The target was the DUF1653 domain-containing protein from Luteolibacter luteus.

Target sequence: MADLRGAIRHYRVIRFTYEGRKYEAEPHELGRNPVTGTYEVRTWVRKGPDDDLPGWKTFHYWKMRALDVMPDRFLPRVAKPQTLEFAG

Starting nanobody, numbered sequentially along the chain like the target: QVQLVESGGGLVQAGGSLRLSCAASGFTFPIHLMWWYRQAPGKEREWVAAIDYDGGITWYADSVKGRFTISRDNAKNTVYLQMNSLKPEDTAVYYCNVNEKVGFFQHNNYWGQGTQVTVSA

Backbone model:
Amino acid sequence: MADLRGAIRHYRVIRFTYEGRKYEAEPHELGRNPVTGTYEVRTWVRKGPDDDLPGWKTFHYWKMRALDVMPDRFLPRVAKPQTLEFAG
Amino acid sequence: QVQLVESGGGLVQAGGSLRLSCAASGFTFPIHLMWWYRQAPGKEREWVAAIDYDGGITWYADSVKGRFTISRDNAKNTVYLQMNSLKPEDTAVYYCNVNEKVGFFQHNNYWGQGTQVTVSA
């Protein structure tokens, strides 16, 4: 979690595996869902296997694997999420 | 009542300088990221610069790097854009844009009315 918090604080691109699939994303927020009590990550996904990319996706932190914080810095995006989609 | 008020625009000769301000008021929650955008006649609105919540990290479009400086004064809830070495290509209406975090992964986004910058040859 410390690596992810650092990436968010310093606007660093991340790469990770989620349900066996590889993603590259811009992490914007980490928060505890007030309904479920679990940590979620709001990201702009640059690359991955999904058909609807690039775009906003929310990931469950506990399902993220092989988190790698890249040296690339991203420009934070204006977020207008009504409902964020969870990736699987 | 939420307000974003840009000021500091005007007419200036090429090579001149202007300082834009964006004063924010009426927000319930702290303002985090602030952006400057501009829109020239007949063109799409384009991003110019951004600054994070404490001013520690800034971003610039390639077209303005080295000439423009973004800064903020959180005591005044105001963001600034210092524009030096102005070119006719910088002629545009300049807008500030802010996100207000209002809940779990929920944000409001606000735009100011804009301030005209005109750079004559």

All structures and effects on binding here were computed, reflecting a prediction model's judgment of the interface rather than any measurement.

## Variant 1

Swapping the nanobody's D52->Y and I57->V in CDR2 was predicted to be very harmful. D52 had formed a salt bridge with the target's R9, whereas the uncharged tyrosine hydrogen-bonded to its backbone. The shorter valine lost target Y11 and only grazed R73. The starting design remained the current lead.

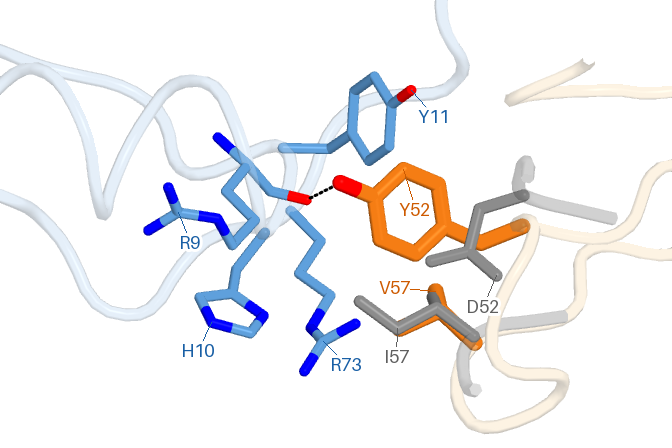
D52->Y and I57->V beside target R9, Y11 and R73, with old side chains gray, new ones orange and target residues blue. The close-ups each come from a single predicted structure, whose polar contacts are dashed; the text follows the consensus of the predictions, so the two can differ.

## Variant 2

I57->P with H107->F in CDR3 was predicted to do serious harm. Proline still packed against the target's Y11 and R73, but phenylalanine could not reproduce the histidine's hydrogen bond to target E29 and found no steady contact. The binding pose also shifted.

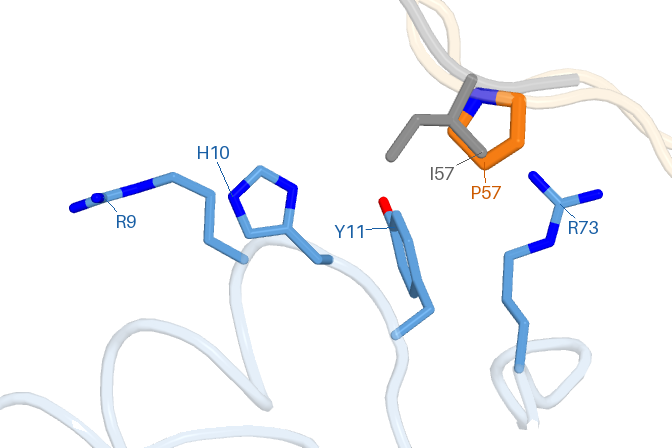
I57->P near target Y11 and R73.

## Variant 3

The CDR3 swaps F104->Q and F105->Y were predicted to be harmful. F104 had covered the target's G31 through P34 and E40, while glutamine reached only G31 and R32. Tyrosine gained hydrogen bonds to target E40 but left V41 and T58. The new polar contacts apparently did not repay the lost packing.

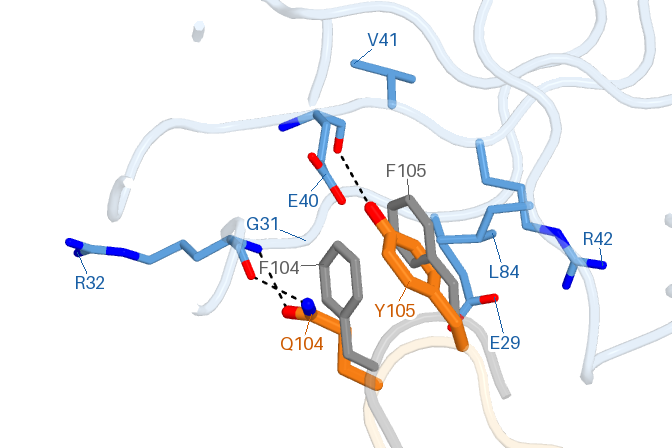
F104->Q and F105->Y among target G31, R32, E40 and R42.

## Variant 4

L33->I in CDR1 and N97->G in CDR3 were predicted to be harmless, leaving the design about level. Isoleucine kept the leucine's packing on target Y11 and P76 and added V78, which N97 had only brushed. The pose moved and the nanobody's W35 lost its hydrogen bond to the P76 backbone, at no evident net cost. Neither swap was kept.

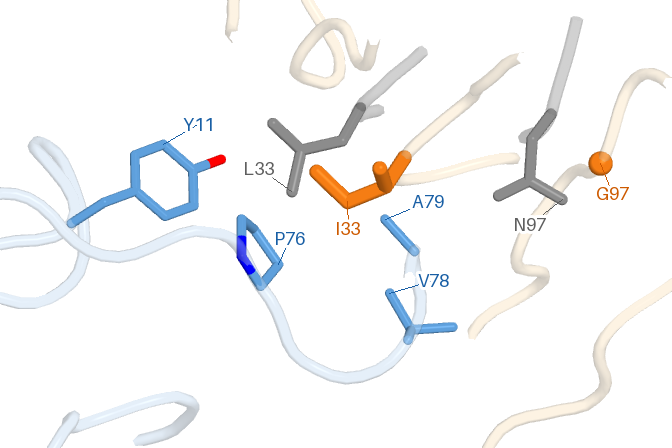
L33->I and N97->G near target Y11, P76 and V78.

## Variant 5

For G55->N in CDR2 with G103->S in CDR3, the prediction was severe harm. Neither glycine had held a steady contact, and their replacements just skimmed the target's R9 and E29, respectively. Nearby, the nanobody's D52 and Y53 lost their polar links to R9. The contacts did not clearly explain so large a drop.

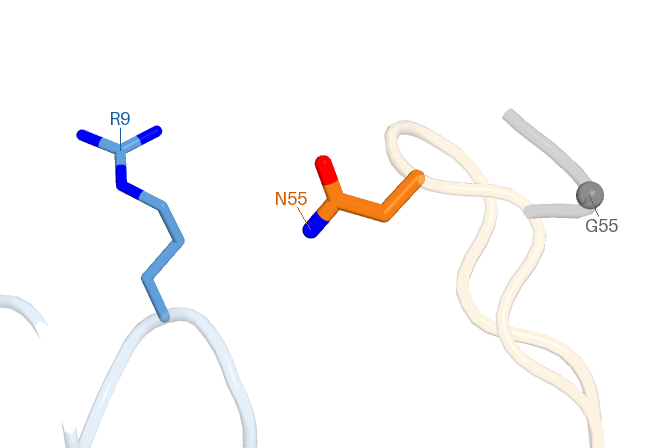
G55->N beside target R9, with the old nanobody overlaid on the new pose.

## Variant 6

Combining F104->T and F105->R was predicted to be highly harmful, and the complex could no longer be modelled reliably. The two rings had spanned the target's surface around G31, E40 and R42. A small polar side chain and a charged one probably could not replace that broad packing.

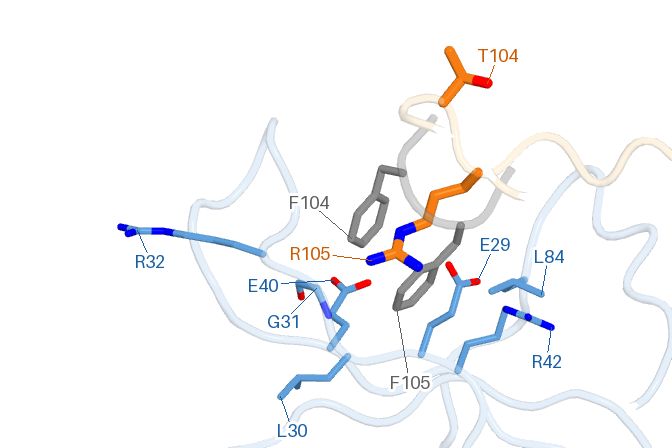
F104->T and F105->R overlaid on the earlier pose, near target G31, E40 and R42.

## Variant 7

I57->Q with F104->W came out as harmful in the prediction. Glutamine kept the isoleucine's packing and added a hydrogen bond to target R73, while tryptophan covered the same residues as phenylalanine. The contacts offered no explanation for the decline.

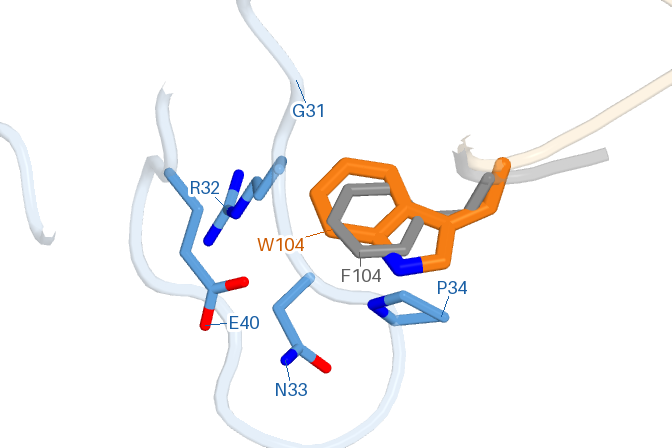
F104->W against target G31, R32, N33, P34 and E40.

## Variant 8

Pairing I57->Q with F104->Q was predicted to be harmful. This time Q57 packed only on target Y11. As in variant 3, Q104 hydrogen-bonded to the target's R32 backbone but gave up its N33, P34 and E40, suggesting that a ring suited this surface better.

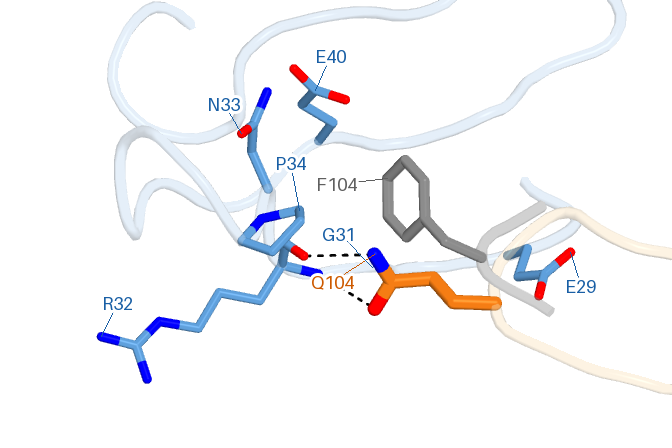
F104->Q near target G31, R32, N33 and P34.

## Variant 9

The CDR3 swaps N99->P and K101->R were predicted to be deeply harmful, and no dependable pose emerged. N99 had lightly touched the target's R77 to A79, and K101 had formed a salt bridge with its E29. Since arginine preserved the charge, proline may have distorted the loop, though neither swap was tried alone.

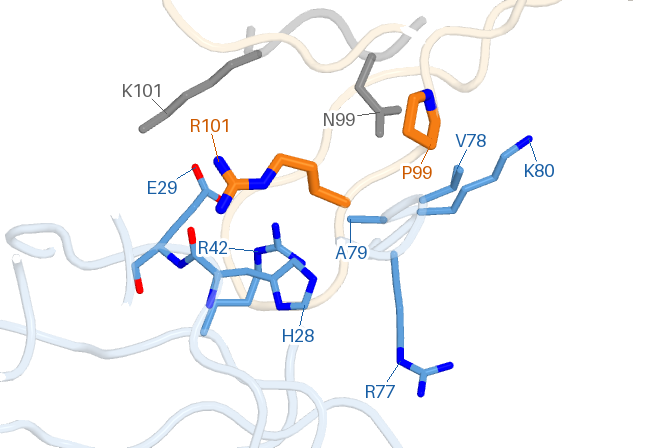
N99->P and K101->R overlaid on the earlier pose, near target E29, R77 and V78.

## Variant 10

H32->K in CDR1 with G55->L was predicted to be helpful. Neither position had made steady contact before. Leucine now packed against the target's R9 and H10, and lysine lightly touched R9 and Y11. The nanobody's D52 traded its R9 salt bridge for a hydrogen bond to Y11, and its N109 paired backbones with target L84. The added packing plausibly contributed, and this variant became the current lead.

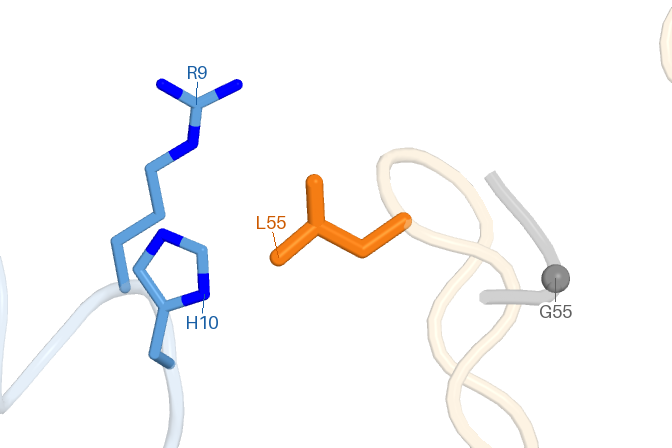
G55->L beside target R9 and H10, with the old nanobody overlaid on the new pose.

## Variant 11

Two CDR3 swaps, N99->K and G103->K, were predicted to be harmful. Both positions stayed marginal, with K99 grazing target R77 and V78 and K103 grazing E29 without a salt bridge. The nanobody's N109 lost its backbone bond to target L84, so the lysines may have unsettled the loop.

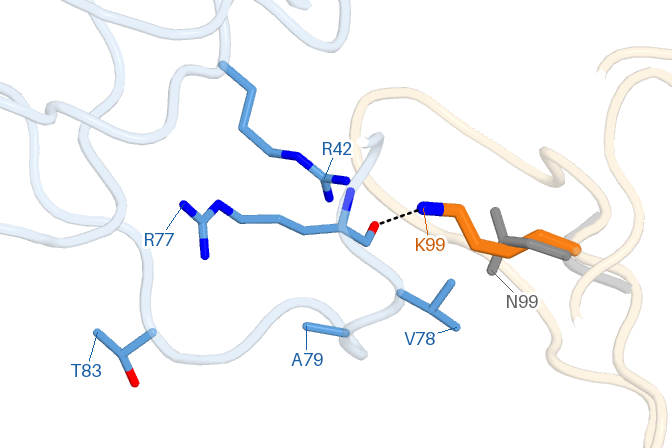
N99->K near target R77, V78 and A79.

## Variant 12

Harm was the predicted effect of D52->G with I57->V. Glycine gave up the aspartate's hydrogen bond and most of its contact with target Y11, and valine no longer reached R73. The smaller residues probably left this patch too thinly covered.

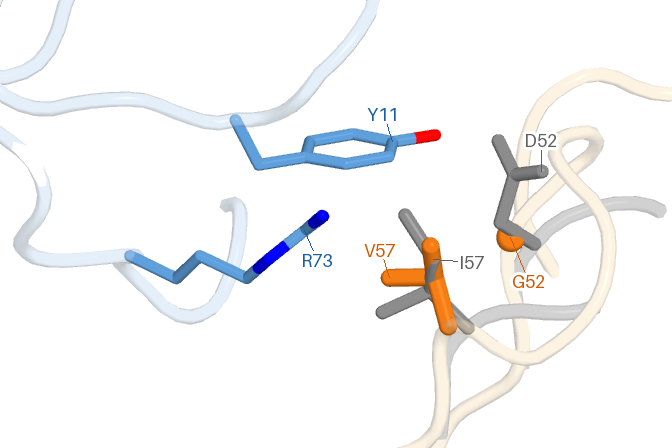
D52->G and I57->V beside target Y11 and R73.

## Variant 13

In CDR2, D54->R and L55->N were predicted to be harmful. The aspartate's salt bridge with target R9 gave way to two positive charges close together, which likely repelled. Asparagine hydrogen-bonded to the R9 backbone but lost the leucine's packing on R9 and H10.

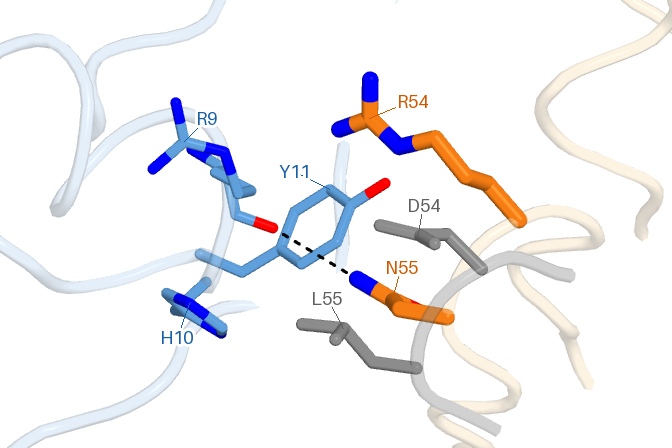
D54->R and L55->N near target R9 and H10.

## Variant 14

L55->Q together with F105->H was predicted to do harm. Glutamine hydrogen-bonded to the target's H10 and R9 backbone where leucine had packed. Histidine bonded to target E40 but left E29, V41 and T58. At both sites, polar bonds seemed a poor exchange for nonpolar contact.

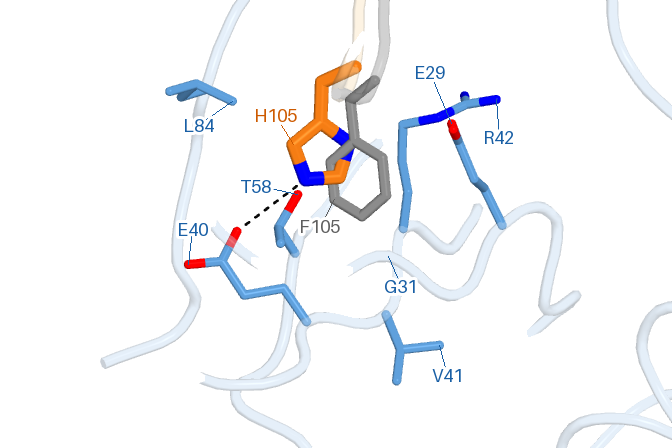
F105->H among target E29, E40, V41 and R42.

## Variant 15

The prediction for I57->L with F105->R was harmful. Leucine kept the isoleucine's contacts. Arginine replaced the ring's packing with a salt bridge to target E40 and hydrogen bonds to E29 and T58. The pose shifted and the nanobody's F104 slid off target N33 and P34, so matching the charge was apparently not enough.

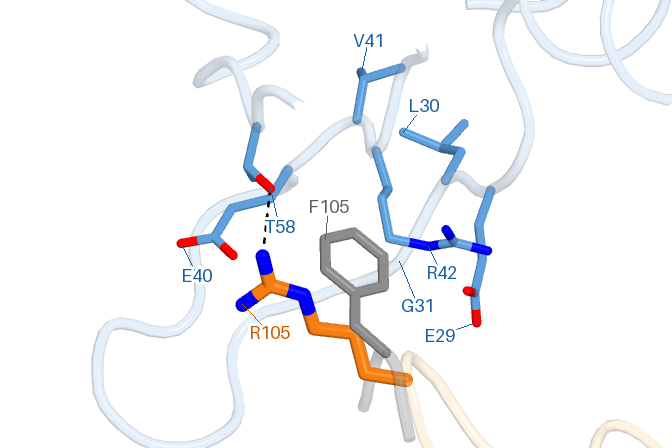
F105->R near target E29, E40 and T58.

## Variant 16

W59->D in CDR2 with Y110->A in CDR3 was predicted to be severely harmful, with no trustworthy placement on the target. W59 had lain across the target's Y11 and F74 to P76, hydrogen-bonding to the F74 backbone, while Y110 had packed on F86. Removing both rings presumably stripped away too much hydrophobic contact.

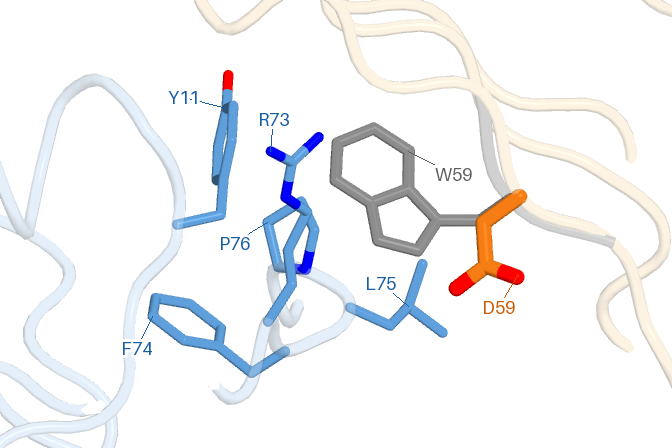
W59->D overlaid on the earlier pose, near target Y11, F74, L75 and P76.

## Variant 17

L55->A and Y110->Q together were predicted to be harmful. Alanine was too short to hold the target's R9 and H10, and glutamine lost the tyrosine's packing on F86. The nanobody's D54 salt bridge and N109 backbone bond also disappeared, so the cost may have extended beyond the swapped positions.

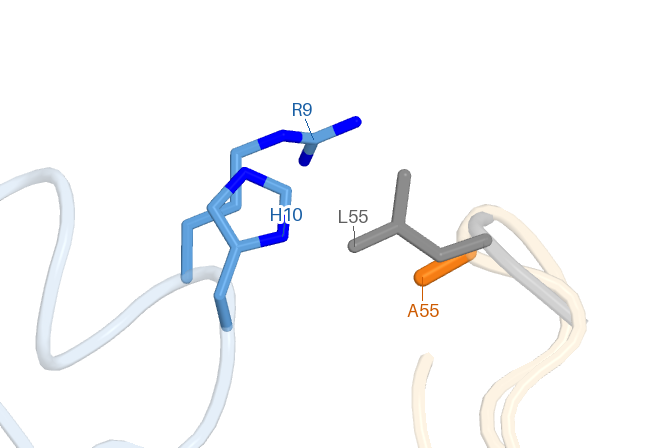
L55->A beside target R9 and H10.

## Variant 18

The prediction for L33->N with Y110->W was helpful. The nanobody's new N33 hydrogen-bonded to target Y11, where leucine had packed, and stayed against P76. The larger tryptophan extended the tyrosine's contact from target F86 to A87 and G88. Either could have supplied the gain, and both were carried into the current lead.

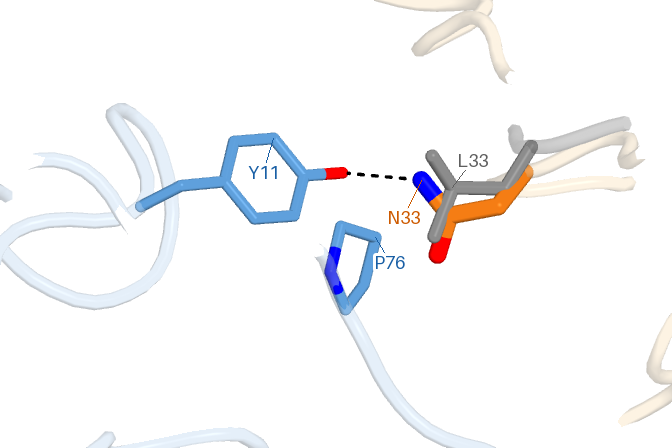
L33->N beside target Y11 and P76.

## The final design and what the target wants

Variant 18 was the best design overall, carrying H32->K, L33->N, G55->L and Y110->W. Its interface was modelled confidently and was predicted to be far better than the starting one.

Final sequence: QVQLVESGGGLVQAGGSLRLSCAASGFTFPIKNMWWYRQAPGKEREWVAAIDYDLGITWYADSVKGRFTISRDNAKNTVYLQMNSLKPEDTAVYYCNVNEKVGFFQHNNWWGQGTQVTVSA

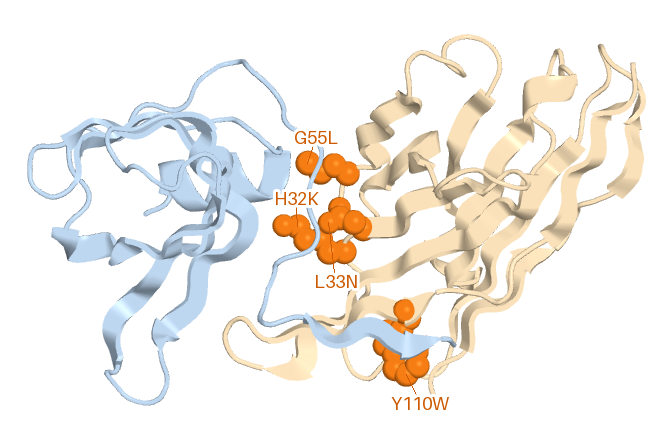
The final complex, with the target pale blue, the nanobody pale orange and side chains that differ from the start as orange spheres.

Swaps always came in pairs, so preferences at single positions were inferences. Around the target's R9, H10 and Y11, the predictions favored a nanobody with acidic D54 facing R9, nonpolar L55 packing alongside, and D52 and N33 hydrogen-bonding to Y11. I57, W59, W35 and the framework's W47 supplied hydrophobic cover along the target's R73 to V78.

In CDR3, the predictions favored phenylalanine at both 104 and 105, spread over the target's G31 to P34 and E40 to R42, with K101 and H107 as polar partners for its E29. In the final model, nanobody residues 107, 109 and 111 paired backbones with the target's Q82 to G88 stretch, where a large aromatic at 110 was favored over F86.

The predictions argued against a positive charge at 54, smaller side chains at 52, 55 and 57, proline at 57 or 99, and removing the rings at 59 and 110. Most consistently, they disfavored trading the packing at 55, 104 or 105 for polar groups, even when those formed new hydrogen bonds or a salt bridge.